Reading a minibinder's interface with a glycosyltransferase

An arginine sits on a strand of the target, a cell wall biosynthesis glycosyltransferase from Micrococcaceae, offering a binder both a positive charge and a long hydrocarbon stem. The site around it is mostly strands, with several acidic and small side chains.

Target sequence: MSPSTPAHDPDLLTQLNRVGFYPALIADVLSEELEGAAPLRHLLHLETHVEHAEVHRHATILVLTAQALVILHVDDHQPEDSSEAVANVSAETVALPRVDSVVVSAIYPRPHEHRPGDGPRELTVGIAWSGGSRLDLGPAGCGDPNCEVDHGMSGQSVREDLVVRISADADGAKHLEHARSFARTLRSATSEAAWNPVAERAEHQPAAQPSGRPTAWLSRGNHR

Starting minibinder, 64 residues: GDPNGSRSYAKPYRDENGDPMVDIRVYSEEELEEYLEALGLKDNAELLSDFRFMRFILYKLRIR

The two are predicted to dock like this:
């Protein structure tokens, strides 16, 4: 089947083992977060984090399922009073209707020589979603004198976001192709009612479409 | 940053010509200055582009 093979390649566990970034831990956390849902696409993004003049690795792992985007952030550090590193793992599962925006920015080399099928050399993917229940106010002024932060406030769900950049120079052409496939699939999943195969079939029709895509992309499956 | 979510980061690499580069994602220009100082790049990084998305600014810099 032509579309079935890319779903798991490259395999996330294989990628994690290759880079040596806590593959068993991440597999367990992801398994708990998925709760049996099938992973359709994934993206592993490694970055270097600097905090208090120390350099650490950070992993952002995105997994798309039929109903949700699972987001993991993984850091490690060694606490001052411990001889062992610890990993900080945060995990969030975002229902696809809560994804407000998927922005894909790409840089193509030599646009005057572009041929069908040529890909970009760099991809920047921005994802924003509604954060659900957390919101506060925080009890800003909460009693910690140095906690005078202005949280965004109040009220409703907090917007959350991430942005990652993948490029052939920094990450290799294969990883860039993988990221591009992930971004296309995520955008398709969030922009359609998930139940509208007409847009995909229109793309397979001979190029005789008299109008662009139906504005049915205004469907309520876009985000809430 | 946010200890339970996306964080500010730097990703060094070399471009196609072998020139040293860094991508830096931060919440603000003030944090960019912190990152440049911590990385020893305060006086030798050239800003090539930025990309703003929600809470983040993603900078691309060439190291000279």
């Amino acid at each position: 089947m032509s579309p079935s093979t890319p779903a798991h390649d490259p395999d996330l566990l294989t990628q994690l083992n290759r880079v040596g970034f806590y593959p068993a831990l991440i597999a367990d956390v992801l398994s708990e977060e998925l709760e049996g849902a099938a992973p359709l696409r994934h993206l592993l993004h490694l970055e270097t984090h600097v905090e208090h003049a120390e350099v650490h690795r950070h992993a952002t792992i995105l997994v798309l399922t039929a109903q949700a985007l699972v987001i993991l952030h993984v850091d490690d550090h060694q606490p001052e009073d411990s001889s062992e590193a610890v990993a900080n793992v945060s995990a969030e599962t975002v229902a696809l209707p809560r994804v407000d925006s998927v922005v894909v920015s790409a840089i193509y080399p030599r646009p005057h020589e572009h041929r069908p099928g040529d890909g970009p050399r760099e991809l920047t993917v921005g994802i924003a979603w509604s954060g659900g229940s957390r919101l506060d106010l925080g009890p800003a002024g909460c009693g910690d004198p140095n906690c005078e932060v202005d949280h965004g406030m109040s009220g409703q769900s907090v917007r959350e976001d991430l942005v990652v950049r993948i490029s052939a120079d920094a990450d290799g052409a294969k990883h860039l192709e993988h990221a591009r496939s992930f971004a296309r699939t995520l955008r398709s999943a969030t922009s359609e009612a998930a139940w509208n195969p007409v847009a995909e079939r229109a793309e397979h029709q001979p190029a005789a479409q008299p109008s662009g895509r139906p504005t049915a992309w205004l469907s309520r499956g876009n985000h809430r | 940053g946010d200890p339970n979510g996306s964080r500010s980061y730097a990703k060094p690499y070399r471009d196609e010509n072998g020139d040293p580069m860094v991508d830096i994602r931060v919440y603000s220009e003030e944090e960019l200055e912190e990152y440049l100082e911590a990385l020893g790049l305060k006086d030798n990084a050239e800003l090539l582009s930025d990309f703003r998305f929600m809470r983040f600014i993603l900078y691309k810099l060439r190291i000279r």

All structures and binding outcomes here are computational estimates, with nothing measured. Each mutant is made from, and compared with, the best design so far, called the baseline.

Q: What does R25Q do on the binder's second strand?

A: Predicted affinity is higher, and this mutant becomes the baseline. Glutamine gives up the salt bridge to target Glu47 but still packs against target Val163 and hydrogen-bonds to its backbone. The binder shifts, and its Tyr9 gains contacts with target His45 and Arg165, which may outweigh the lost charge pair.

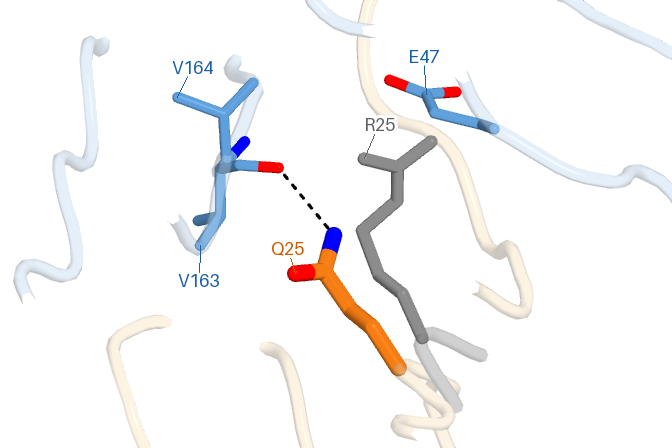
R25Q near target Glu47 and Val163, with the old side chain gray, the new one orange and target residues blue. In every panel, a dashed line is a polar contact in that particular model; the text counts only contacts that most of the models share.

Q: How does F56M fare on the fourth strand?

A: It is superior by the score and is carried forward. Both side chains rest against target Val163. Flexible methionine may let the binder settle more easily, as its Ser6 gains a hydrogen bond to target Asp161 and its Lys11 meets target His45.

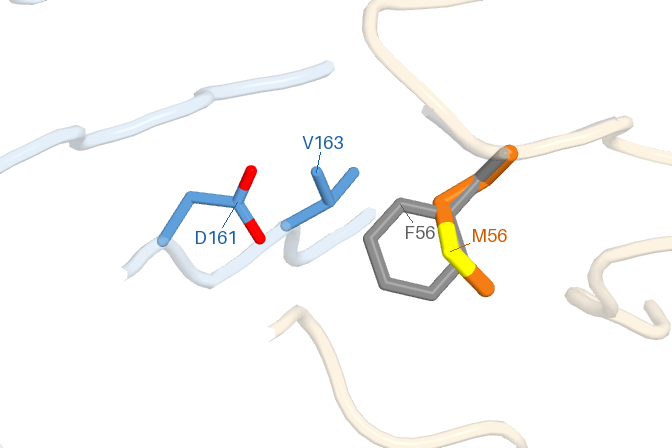
F56M beside target Asp161 and Val163.

Q: What about F53D, on the third strand?

A: It is predicted to bind far worse. The phenyl ring covers a patch of small target residues: Val103, Ser105, Thr124, Val125, Gly126 and Val163. Aspartate instead pairs with target Arg165 in a shifted pose, apparently a poor trade for that broad packing.

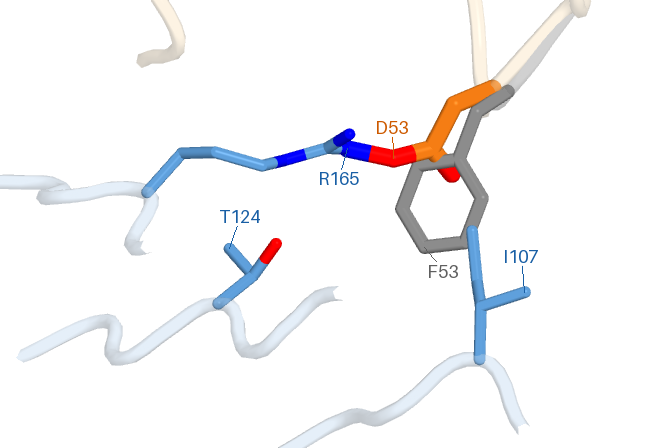
F53D with target Ile107, Thr124 and Arg165, the old binder overlaid on the new pose.

Q: And if Y9I and M54F accompany F53D?

A: Predicted affinity is again far lower, and the binder cannot be placed reliably. In the baseline, binder Tyr9 lies against target His45 and Glu47, while binder Met54 shares the small-residue patch. F53D is damaging alone, so the other mutations cannot be judged.

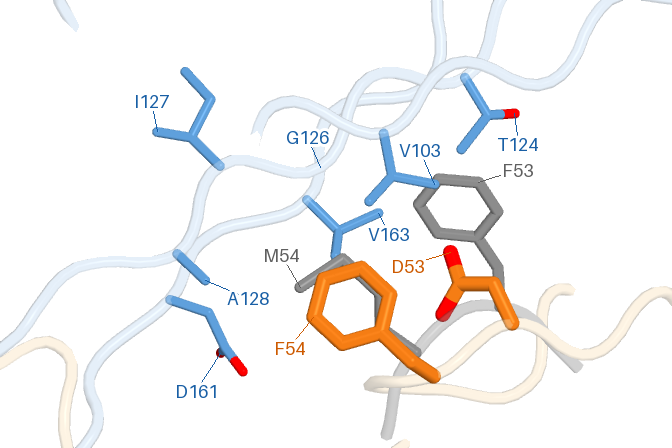
F53D and M54F overlaid on the baseline pose, near target Val103, Gly126 and Val163.

Q: What follows from E16R, a charge reversal in a binder loop?

A: It is expected to reduce affinity greatly. The glutamate sits near the like-charged target Asp169, so arginine looks suitable, yet no dependable pose emerges. The contacts do not explain this result.

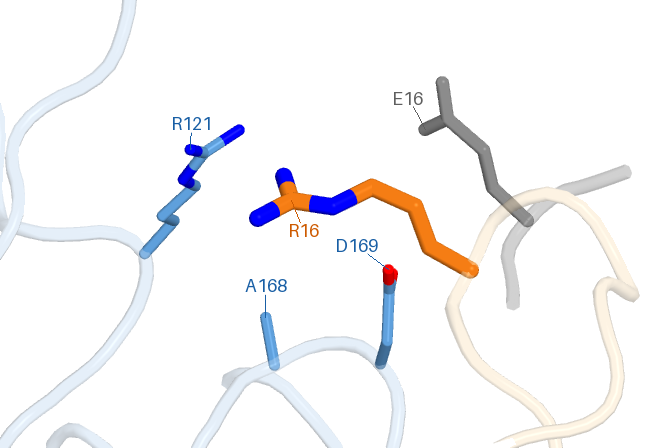
E16R overlaid on the baseline pose, near target Arg121 and Asp169.

Q: How do P12I, Y13H and F53Y perform together?

A: The mutant is far inferior by the score and docks differently. On the binder's first strand, Ile12 finds no lasting contact, while His13 keeps tyrosine's packing against target Asp169 and Ala170. Binder Tyr53 hydrogen-bonds to target Thr124 but moves onto target Ile107 and Arg165. Leaving the original patch may contribute to the loss.

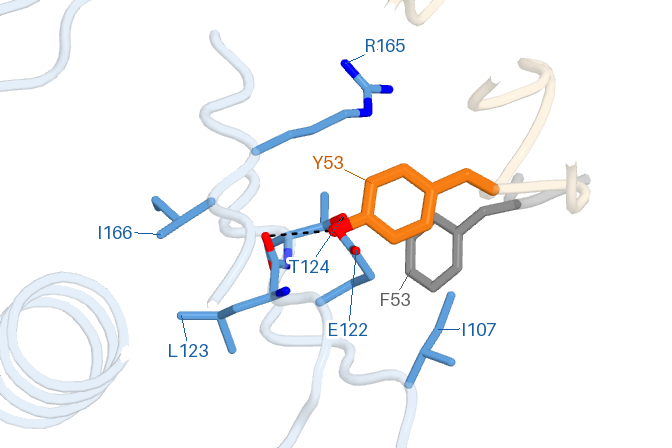
F53Y with target Ile107, Thr124 and Arg165, the old binder overlaid on the new pose.

Q: What happens when E16R joins D50S and K60R?

A: This mutant is predicted to bind better, and all three mutations enter the baseline. Binder Arg16 now forms a salt bridge with target Asp169. Binder position 50 makes no steady contact either way, and Arg60 keeps lysine's salt bridge to target Glu122. Since E16R alone fares badly, its effect evidently depends on its companions, and no single mutation earns the credit.

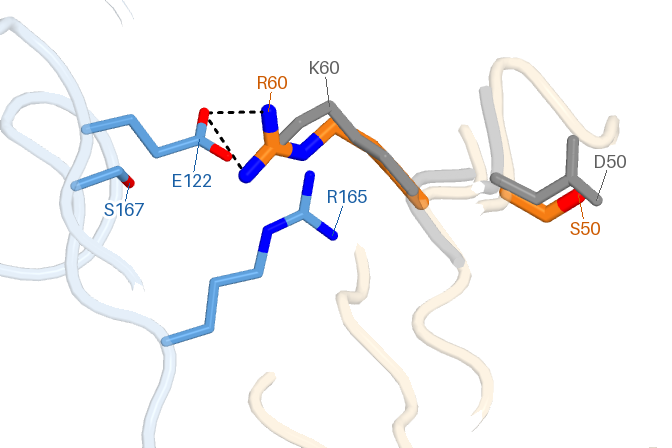
K60R and D50S, with target Glu122, Arg165 and Ser167.

Q: Where do A10R, K11E and M54V leave the design?

A: Predicted affinity is much lower. Binder Lys11 hydrogen-bonds to target His45 and Arg165 and pairs with target Asp171, whereas glutamate only grazes target Thr48. In the shifted pose, binder Arg10 takes over His45 and Asp171 but loses alanine's backbone bond to Thr48. The shorter Val54 of the binder also lets go of target Val103, Gly126 and Val163.

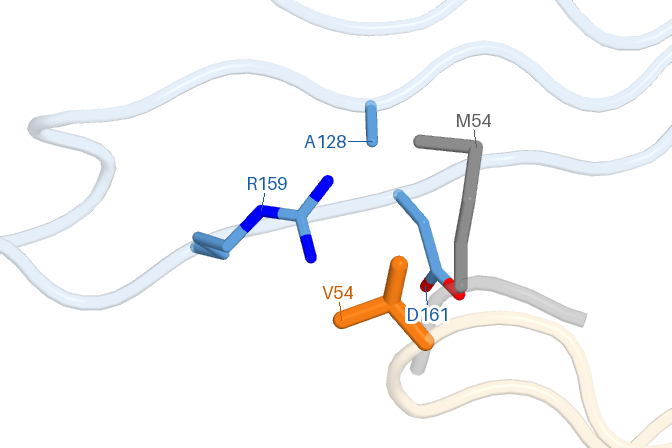
M54V with target Arg159 and Asp161, the old binder overlaid on the new pose.

Q: What is the effect of R7T, in the binder's opening loop?

A: Predicted affinity is about the same, so the baseline keeps arginine. Threonine loses target His73 but still packs against target Leu162, and its hydrogen bond goes to the backbone of target Val163 instead of Asp161. A positive charge seems dispensable here.

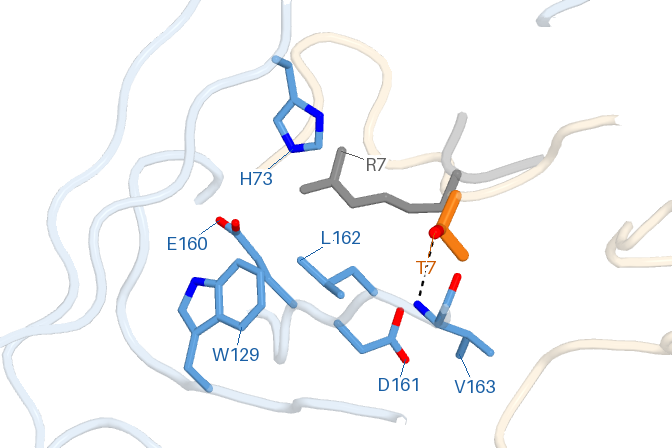
R7T among target His73, Asp161, Leu162 and Val163.

Q: How does a mutant with R7F, S8N and Y35I compare?

A: It is inferior by the score. Binder Phe7 loses arginine's contacts and only brushes target His49, while the backbone bond from binder position 8 moves from target His49 to Val50. On the binder's helix, Ile35 still touches Val50 but lacks the hydroxyl that lets tyrosine bond to its backbone.

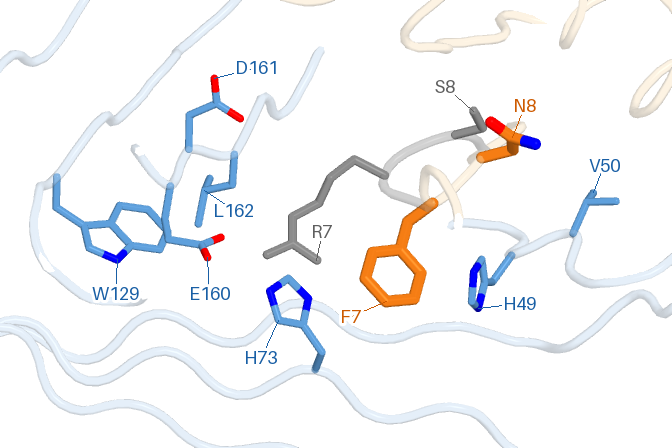
R7F and S8N, with target His49, Val50, His73 and Leu162.

Q: What does R60L do on the fourth strand?

A: It is predicted to bind far worse, with no trustworthy pose. Leucine cannot form the salt bridge to target Glu122 that both lysine and arginine make. That pairing probably matters more than any repulsion from nearby target Arg165.

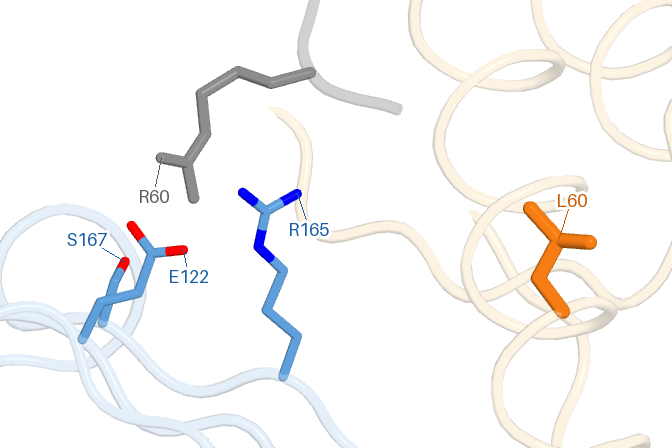
R60L overlaid on the baseline pose, near target Glu122 and Arg165.

Q: And L58F, Y59Q and R60H, along the same strand?

A: These are expected to reduce affinity sharply, and the new contacts are uncertain. In the baseline, binder Leu58 leans on target Arg165, which binder Tyr59 hardly reaches. Histidine is shorter than arginine and mostly neutral, so losing the bridge to target Glu122 is one plausible cause.

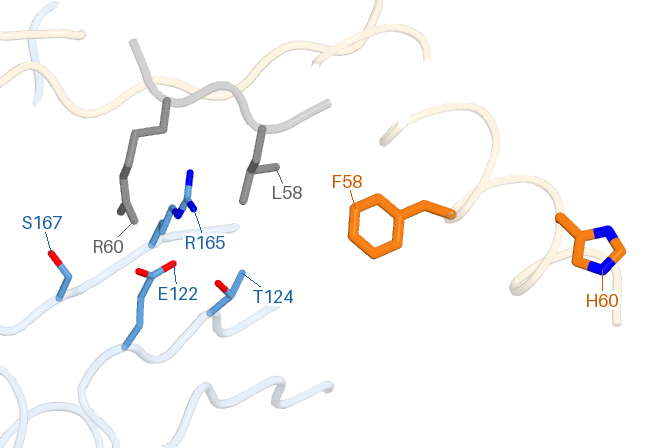
L58F and R60H overlaid on the baseline pose, near target Glu122, Thr124 and Arg165.

Q: What comes of R7E, Y9T and A38Y?

A: The mutant is far inferior by the score, and its placement is unresolved. Glutamate may be repelled by target Asp161, threonine offers target His45 and Glu47 less surface than a ring, and tyrosine may crowd the spot where the binder's helix meets target Val50 and Ala53.

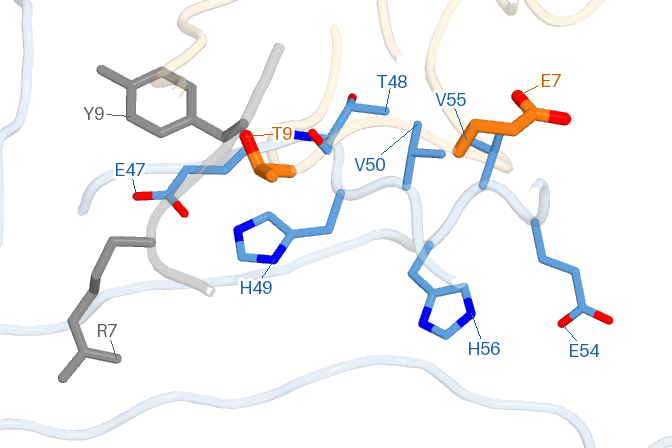
Y9T and R7E overlaid on the baseline pose, with target Glu47, Thr48 and His49.

Q: How about R7F with S8K and F51L?

A: Predicted affinity is far lower, with no reliable model of the complex. Phenylalanine cannot supply arginine's hydrogen bond to target Asp161, and leucine removes a ring lying against target Arg165. Binder Ser8 bonds to target His49 through its backbone, so lysine's part is unclear.

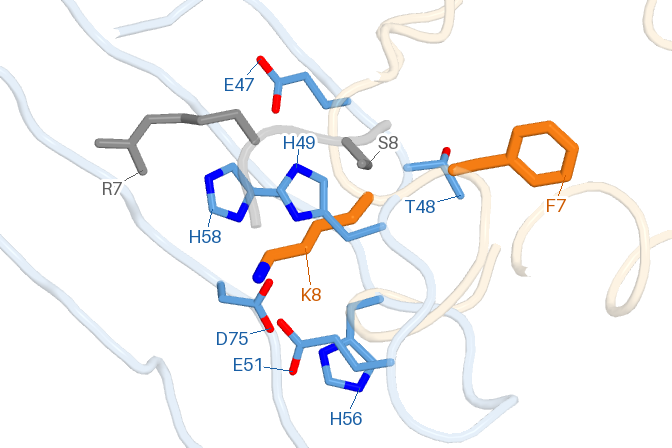
R7F and S8K overlaid on the baseline pose, with target Glu47, His49 and Asp75.

Q: What does K11R change on the first strand?

A: It is level by the score, and lysine stays. Arginine preserves the salt bridge to target Asp171 and the bond to target Arg165's backbone. It also reaches the backbone of target Leu46, without evident benefit. Either long, positive side chain seems to serve.

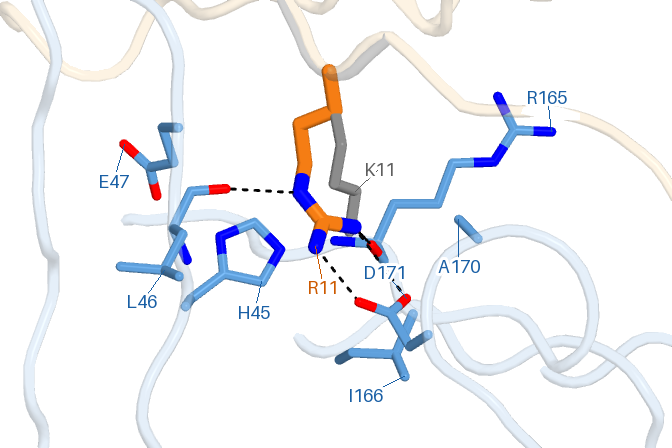
K11R among target His45, Leu46, Arg165 and Asp171.

Q: How do P3N, A10I and R55D fare?

A: Together they are predicted to bind much worse. Binder Asn3 scarcely meets the target, and Ile10 keeps the backbone bond to target Thr48 while adding packing. The likeliest culprit is R55D, which turns a salt bridge with target Asp161 into two neighbouring negative charges, though it is not tested alone.

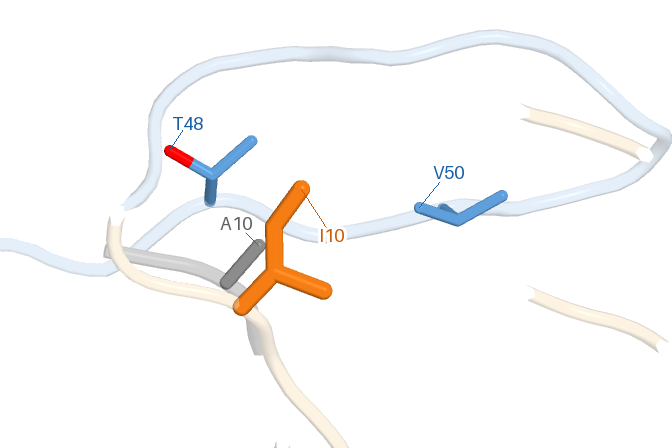
A10I beside target Thr48 and Val50.

Q: What is the result of Y9E by itself?

A: It is expected to reduce affinity severely, leaving the pose in doubt. Tyrosine packs against target His45 and Glu47 and bonds to target Arg165's backbone. Glutamate removes the ring and would presumably bring a like charge close to Glu47.

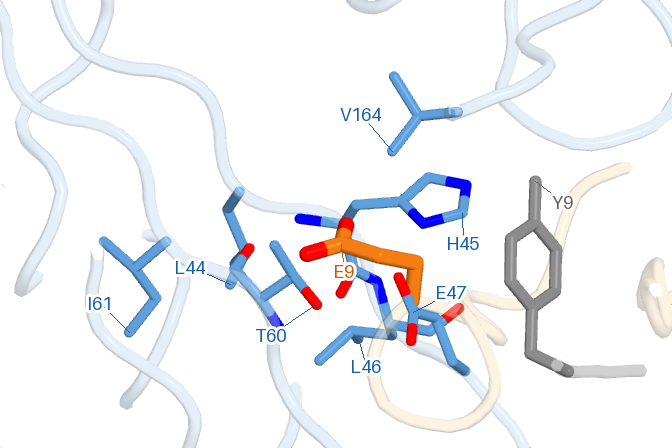
Y9E overlaid on the baseline pose, near target His45 and Glu47.

Q: What happens with A38D, L39M and F53Y?

A: The mutant is far inferior by the score. On the binder's helix, Asp38 loses target Ala53, and Met39 trades target Val55 for Val50. Binder Tyr53 stays on its patch and adds hydrogen bonds to target Val103, Ser105 and Thr124, but binder Tyr9 loses target His45 and Arg165. Those losses, or the cost of burying polar groups, may outweigh the new bonds.

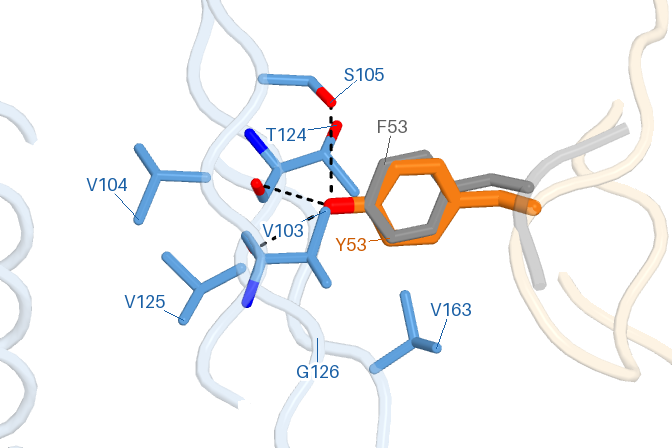
F53Y with target Val103, Ser105, Thr124 and Val163.

The best design overall carries E16R, R25Q, D50S, F56M and K60R. It is predicted to bind far better than the start, with a confidently modelled interface.

Final sequence: GDPNGSRSYAKPYRDRNGDPMVDIQVYSEEELEEYLEALGLKDNAELLSSFRFMRMILYRLRIR

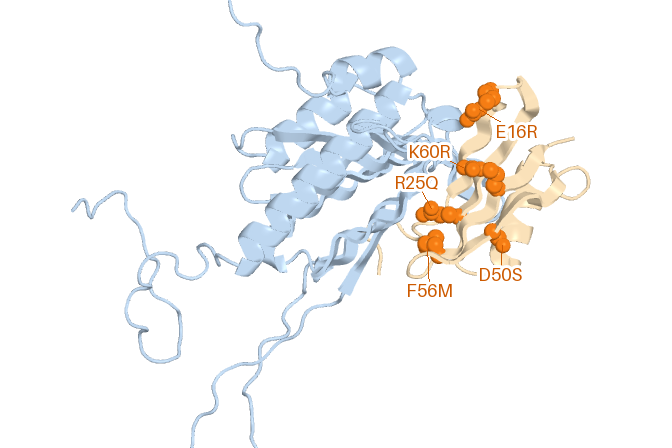
The final complex, with the target pale blue, the binder pale orange and side chains that differ from the start as orange spheres.

The predictions favor a binder whose first strand pairs with target Thr48 through the backbone at position 10, with tyrosine at 9 against target His45 and Glu47. They favor phenylalanine at 53 and methionine at 54 over the patch around target Val103 and Gly126, and glutamine at 25 and methionine at 56 against target Val163.

Around this packing, they favor positive side chains facing the target's acids: lysine or arginine at 11 for Asp171 and at 60 for Glu122, and probably arginine at 55 for Asp161. Arginine at 16, facing target Asp169, is favored only in the company of D50S and K60R, while position 7 accepts arginine or threonine. The clearest things to avoid are an acid at binder position 9 or 53 and a neutral side chain at 60. Tyrosine at 53, phenylalanine at 7 and acids at 11 or 55 also look unfavorable, though that evidence comes only from combined mutations.